The target is the divalent-cation tolerance protein CutA from Chlamydiota: MSGEMIEIHWTSGSLDEARRISRYLVQERYVACAQIIPWVESIYMWDNKLETAQESKIIFKTRAENYDKIKTAIEQNCKYEVPEITWVKIDGGNKSYMDWLQASTFVEALSH

The starting binder is a nanobody, numbered sequentially along its chain: EVQLVESGGGLVQAGGSLRLSCVASGITVDVNALAWYRQPPGNERDWVATIRRGGTEYADSVKGRFTVSRDNAKNTLYLQMNSLEPEDTATYYCWDMLSQIWGQGTLVTVSS

In silico complex, binder last:
């Protein structure tokens, strides 16, 4: 119970990139899971024009202490120069799921 | 752009030691899972060792003789090779798992 659990929000310019980086982060136990919303439409102002973009949204569940390394991995390997990589604190949840989150975010010693 | 540059190869007598370096740019060696591979003359590339979150793994043929380490300040991966044998003669490559990029290689020749 010592670490805060967080939800990290990443917006990627492509589903292929989202899947590739997400698989790596799960495999390396940086995150417990990655939930990929393969198609979101983003609407925003850019250069005084209303813009629309087709993107992928990824939600990671992990410990707060992993954020900096996750950010580094994404920034150095994604196409966007300044991707959204934001987080919110998870203030609560069902115990079994929260226990699983905690157990899944450290790399355990290989016994095999 | 991700680049991995190996160095430290050379000619060494059997029983000797050599330390290889892999200087990385465009990635962070403390974040990315990294590996050493080697390609003996006329043969396919063989896995040697991996350093990743939670530990290191070694091929059976090099266990106890080779040690992988990293220096985060220099963004450098090392391969310390002790008790070298003629069968260790190969071009040694550094590989980054997330980006899938290979280095150019450094030649190690072990003579009897």
């Amino acid at each position: 119970m010592s670490g805060e659990m967080i939800e990290i929000h990443w917006t990627s310019g492509s589903l292929d990139e989202a899947r590739r980086i997400s698989r790596y982060l799960v495999q390396e136990r940086y995150v417990a899971c990655a939930q990929i919303i393969p198609w979101v439409e983003s609407i925003y102002m850019w250069d005084n024009k209303l813009e629309t973009a087709q993107e992928s949204k990824i939600i990671f569940k992990t410990r707060a202490e992993n954020y900096d390394k996750i950010k580094t991995a994404i920034e150095q390997n994604c196409k966007y120069e300044v991707p959204e990589i934001t987080w919110v604190k998870i203030d609560g949840g069902n115990k079994s799921y929260m226990d699983w989150l905690q157990a899944s975010t450290f790399v355990e010693a290989l016994s095999h | 752009e991700v680049q991995l540059v190996e160095s430290g190869g050379g000619l060494v007598q059997a029983g000797g030691s050599l330390r290889l370096s892999c200087v990385a740019s465009g990635i962070t060696v403390d974040v990315n899972a990294l590996a050493w591979y080697r390609q003996p003359p006329g043969n396919e590339r063989d896995w040697v060792a991996t350093i990743r979150r939670g530990g290191t793994e070694y091929a059976d043929s090099v266990k106890g003789r080779f040690t992988v380490s990293r220096d985060n300040a220099k963004n450098t991966l090392y391969l310390q090779m002790n008790s070298l044998e003629p069968e260790d003669t190969a071009t040694y490559y550094c590989w980054d798992m997330l980006s899938q990029i290979w280095g150019q290689g450094t030649l190690v020749t072990v003579s009897s």

The site on the target combines helical residues, including R20, I21, Y24, E28, N66, K69, T72, A73, Q76 and N77, with loops carrying R29, Y30 and F106 to E108. All structures and binding changes here come from a prediction model, and none is measured.

In the starting model, the binder's CDR1 hydrogen-bonds to the target's Q76 through T28, pairs D30 with the target's K69, and makes backbone hydrogen bonds to the target's Y24 through V31 and A33. In CDR2, R52 and R53 lie against the target's E28. In CDR3, M97 and L98 rest on the target's Y24. This design is the first incumbent, the best so far, on which each round builds.

Introduce G to T at position 26, I to L at 27 and R to G at 53, and what you get is a steep decline in predicted binding. The model cannot place this variant reliably. The first two positions only graze the target's Q76, while R53 lay against its E28 and Y30 and hydrogen-bonded to N66. Losing that side chain may matter, but the substitutions cannot be separated.

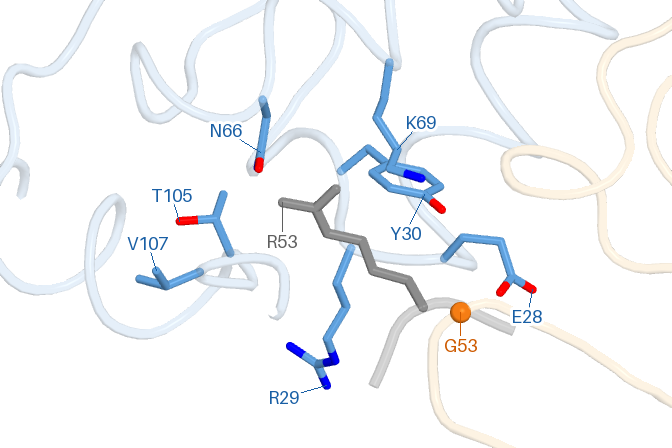
R to G at position 53 near the target's E28, Y30 and N66, with the old side chain gray, the new one orange and target residues blue. The close-ups each come from a single predicted structure, whose polar contacts are dashed; the discussion ignores those that don't recur across predictions.

Round two combines G to P at position 26, D to G at 30 and R to L at 53. Judged against the incumbent, the predicted hold is far looser, again without a dependable pose. Glycine cannot keep the salt bridge to the target's K69, leucine cannot hydrogen-bond to its N66, and proline restricts the backbone. Any of these could contribute.

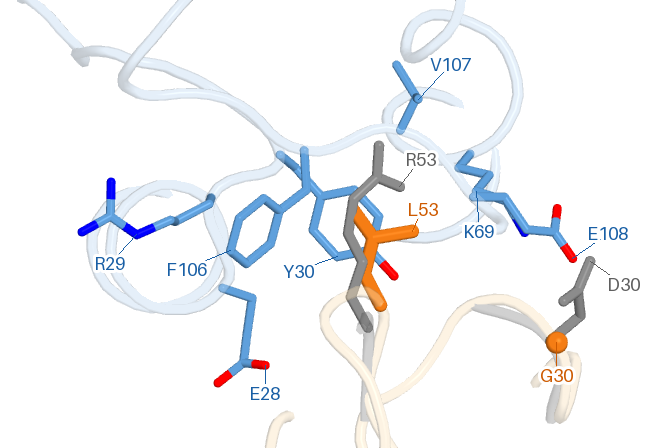
R to L at position 53 and D to G at 30, near the target's E28, Y30 and K69.

Binding-wise, the variant with R to H at position 52 is predicted to be impaired. Histidine still touches the target's E28, but a hydrogen bond replaces the salt bridge. The binder's R53 gains a backbone hydrogen bond to E28, yet also sits close to the target's like-charged K69. In this setting, the electrostatics probably suffer.

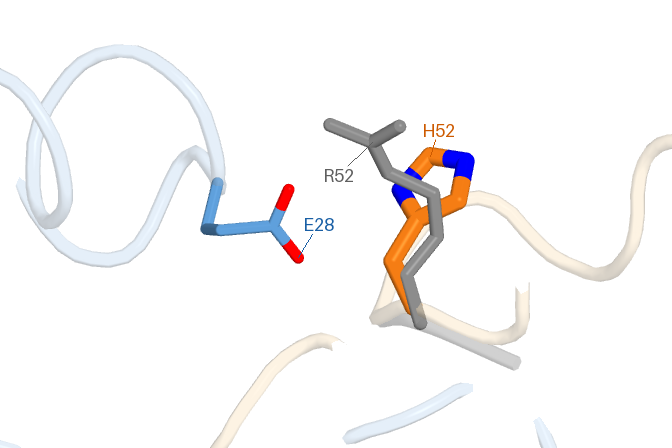
R to H at position 52, beside the target's E28.

Pairing G to Y at position 26 with V to Q at 31 renders the binder far less potent in the prediction, and its placement is uncertain. V31 nestled against the target's K69, T72 and A73, where polar glutamine may fit poorly, though the lost glycine could also be responsible.

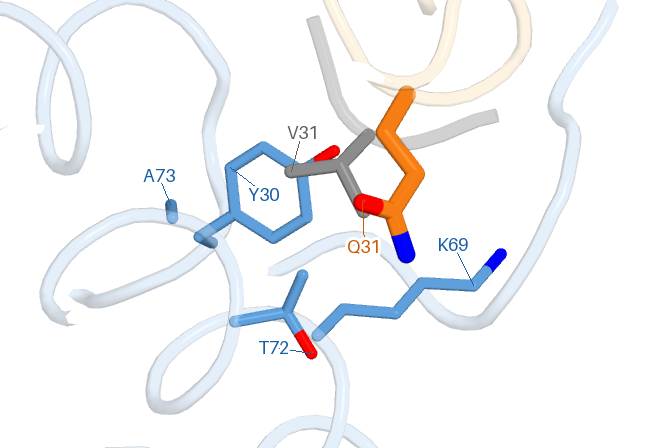
V to Q at position 31, among the target's Y30, K69, T72 and A73.

Introduce V to I at position 31 and you get essentially no shift in predicted binding. Isoleucine keeps the same packing and the backbone hydrogen bonds to the target's Y24 and Y30. The extra carbon seems tolerated, but the incumbent keeps its valine.

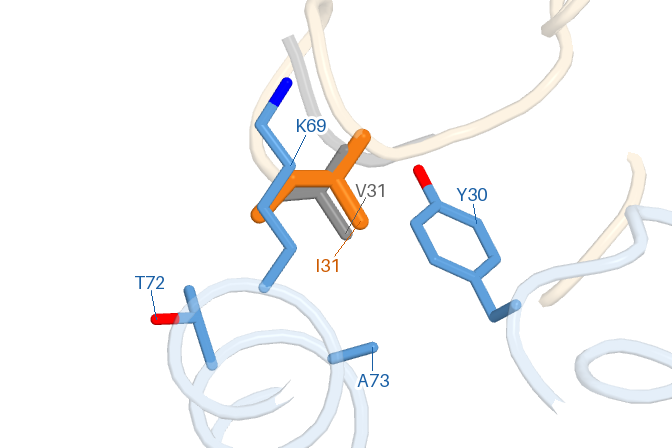
V to I at position 31, among the target's Y30, K69, T72 and A73.

Next come G to S at position 26, L to F at 98 and S to L at 99. Against the incumbent, the modelled grip is much looser, and no trustworthy pose emerges. Of the three, L98 had the most to lose, lying against the target's I21, Y24 and N77 with its backbone bonded to R20. S99 merely brushed N77.

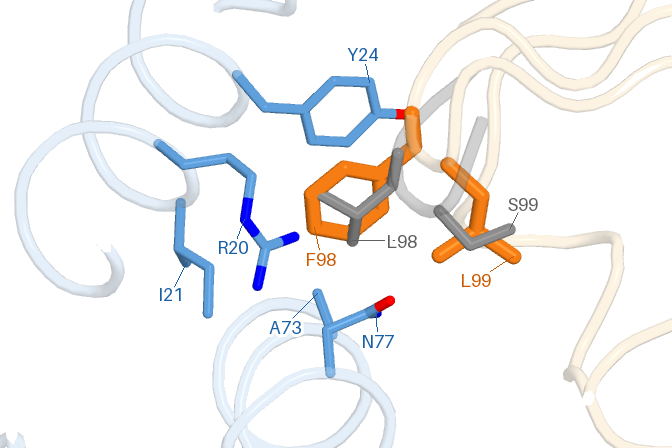
L to F at position 98 and S to L at 99, near the target's I21, Y24 and N77.

For binding, the variant with N to F at position 32 and L to Y at 98 is predicted to be about unchanged, so it is set aside. Position 32 goes from slight contact to packing on the target's Y24 and A73. Y98 keeps leucine's packing partners and leans on the target's R20 instead of hydrogen-bonding to it, while the binder's R52 stops packing on E28. Gains and losses may cancel.

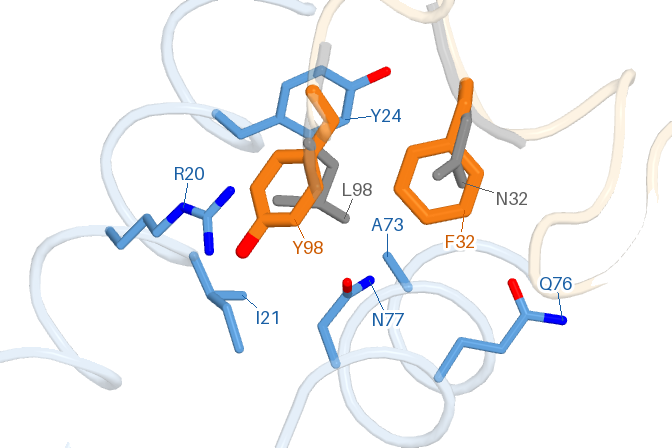
L to Y at position 98 and N to F at 32, near the target's R20, Y24 and A73.

Changing T to I at position 28 makes the binder less potent, as modelled. Isoleucine packs on the target's T72 and keeps the backbone bond to Q76, but lacks the hydroxyl that also bonded to Q76. The binder's L98 loses its bond to the target's R20 too. New contacts with Q76 from the binder's I27 and N32 apparently do not compensate.

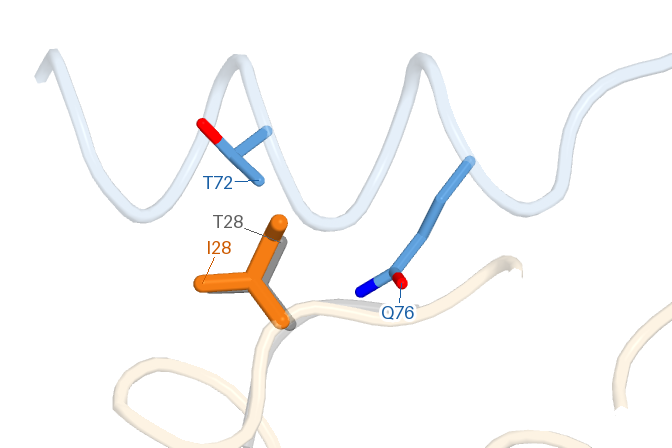
T to I at position 28, beside the target's T72 and Q76.

Introduce I to P at position 27 with R to Y at 53, and the result is a large drop in predicted binding. Proline could distort CDR1, and tyrosine changes what faces the target's E28, Y30 and N66. With no reliable pose, neither can be singled out.

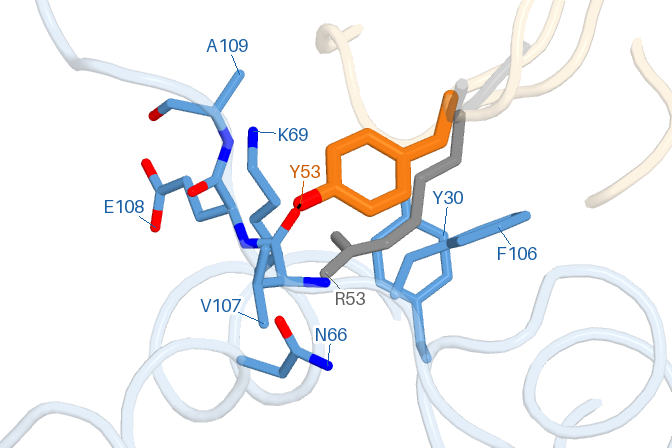
R to Y at position 53, near the target's Y30, N66 and F106.

Round ten makes R to Y at position 52 and R to E at 53. Compared with the incumbent, the computed hold is far looser, and the model settles on no convincing pose. Both positive charges beside the target's E28 are gone and a negative one arrives, so repulsion is plausible.

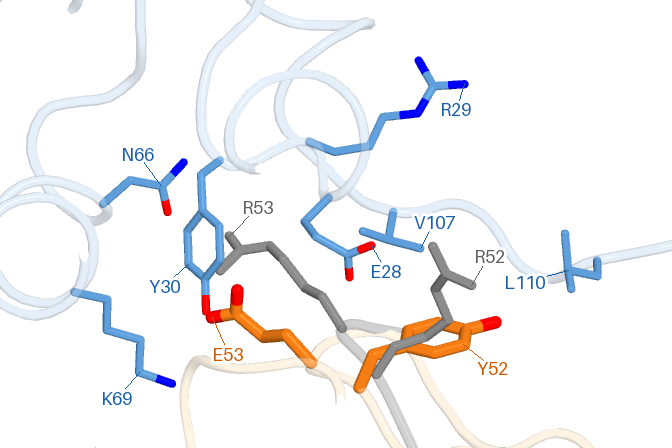
R to E at position 53 and R to Y at 52, laid onto the earlier design's pose near the target's E28 and Y30.

In binding terms, the variant with D to L at position 30 and E to D at 57 is predicted to be impaired. Leucine gives up the salt bridge and only skims the target's Y30, K69 and S111. Position 57 has no lasting target contact in either form, so losing the polar partner for K69 is the likelier cause.

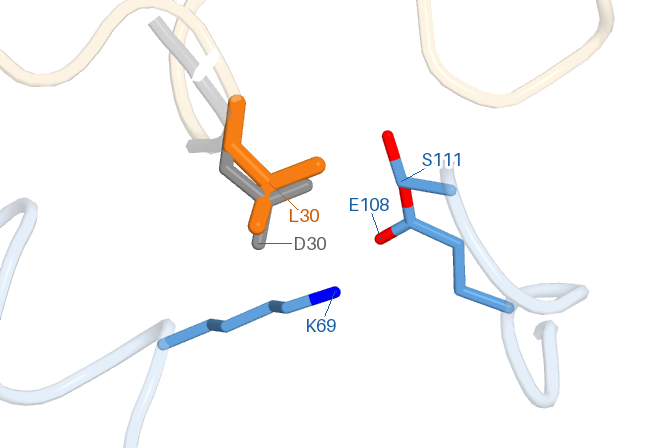
D to L at position 30, near the target's K69, E108 and S111.

Combining G to R at position 26 with R to Q at 53 leaves the binder less potent by prediction. R26 still only grazes the target's Q76. Q53 hydrogen-bonds to the target's Y30 and K69 and touches Y30 and V107, but lets go of E28 and N66, which may be the more useful partners.

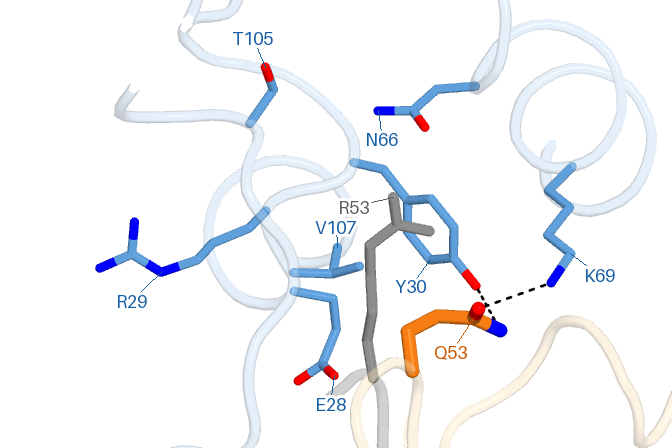
R to Q at position 53, near the target's Y30, K69 and V107.

Introduce R to H at position 52, R to T at 53 and G to Y at 54, and you get an improvement in predicted binding. This becomes the incumbent. H52 and T53 both hydrogen-bond to the target's E28, T53 rests on its Y30, and the binder's A33 now packs on E28. Where glycine made no steady contact, Y54 spreads across the target's E28, R29 and F106. Since H52 alone was a setback, the gain probably depends on its new neighbors, with the tyrosine's broad surface an appealing but unisolated explanation.

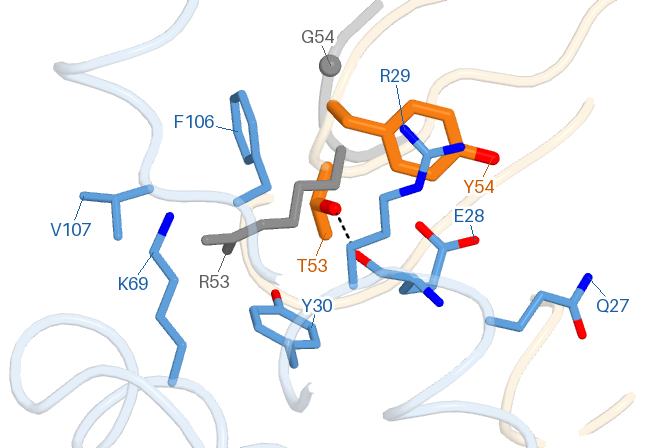
R to T at position 53 and G to Y at 54, near the target's E28, R29, Y30 and F106.

Judged against this new incumbent, the variant with L to F at position 98 has a far looser predicted hold, with no credible pose. Leucine fitted against the target's I21, Y24, A73 and N77, and a rigid ring may suit that space poorly. Size cannot be the whole story, because tyrosine was tolerated alongside F32 on the starting design.

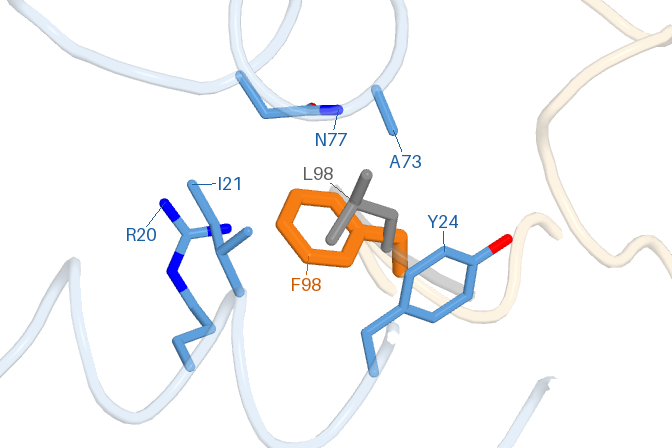
L to F at position 98, among the target's I21, Y24, A73 and N77.

Binding-wise, the variant with T to R at position 53 and Q to E at 100 is predicted to be improved, and both substitutions carry forward. Arginine keeps the backbone bond to the target's E28 and the contact with Y30. It also reaches further, packing on the target's F106 and E108, hydrogen-bonding to N66 and the F106 backbone, and forming a salt bridge with E108. Position 100 makes no steady contact before or after, so arginine is the likelier contributor.

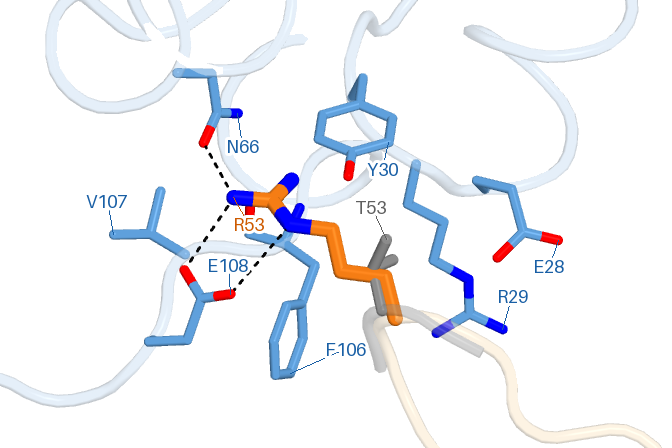
T to R at position 53, near the target's Y30, N66, F106 and E108.

Swapping R to Y at position 53 renders the binder more potent in the model, giving a new incumbent. The ring packs against the target's Y30, N66, F106 and E108, and the residue hydrogen-bonds to E28, N66 and the E108 backbone. The salt bridge to E108 goes, and the binder's D30 trades its own with the target's K69 for a backbone hydrogen bond, so fit seems to outweigh charge here. The same substitution fared badly in round nine, perhaps because of the accompanying proline or its different CDR2 neighbors.

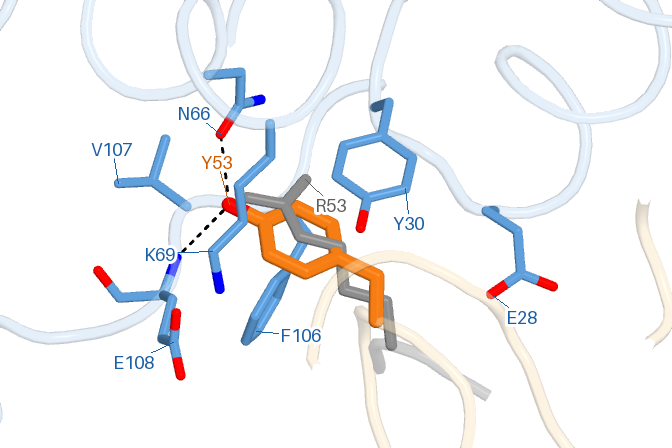
R to Y at position 53, near the target's Y30, N66, F106 and E108.

Introduce Y to A at position 53 and what you get is a decline in predicted binding, so tyrosine stays. Alanine keeps the backbone bond to the target's E28 and touches Y30, but loses N66, F106 and E108. That suggests the reach of the side chain matters.

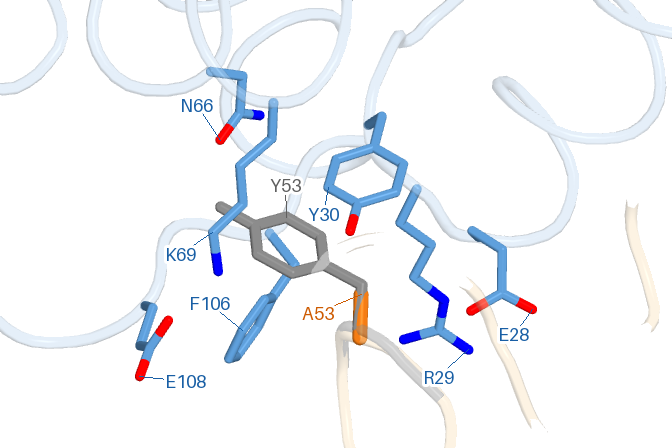
Y to A at position 53, near the target's E28, Y30, N66 and F106.

The best design overall comes from round sixteen and carries H52, Y53, Y54 and E100. It has a confidently modelled interface and is predicted to bind far better than the start: EVQLVESGGGLVQAGGSLRLSCVASGITVDVNALAWYRQPPGNERDWVATIHYYGTEYADSVKGRFTVSRDNAKNTLYLQMNSLEPEDTATYYCWDMLSEIWGQGTLVTVSS

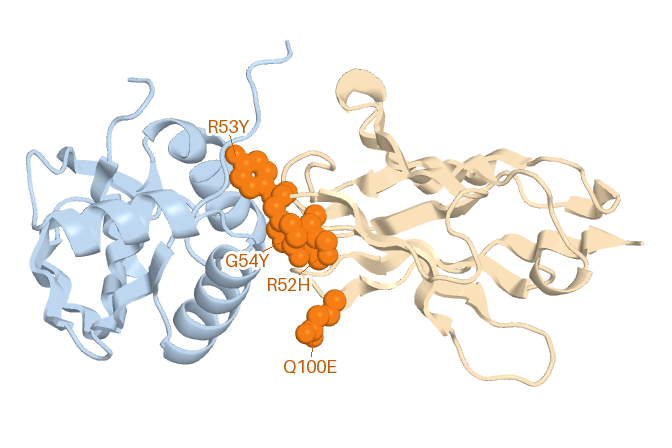
The final complex, with the target pale blue, the binder pale orange and side chains that differ from the start as orange spheres.

For this target, the predictions favor a CDR2 that surrounds the target's E28 and reaches its loops. Binder position 53 does best with a large, hydrogen-bonding side chain spanning the target's Y30, N66, F106 and E108, with tyrosine ahead of arginine and alanine falling short. Y54 covers the target's R29 and F106, and H52 is favored only in that remodelled loop.

Elsewhere, the models favor keeping the binder's T28 for the target's Q76, D30 beside its K69, valine or isoleucine at 31 against its T72 and A73, and A33, M97 and L98 around its Y24. They argue against phenylalanine at 98 and against swapping the polar residues at 28 or 30 for greasy ones. An acid at 53, proline in CDR1 and replacements of G26 also merit caution, though these appear only in combination with other substitutions.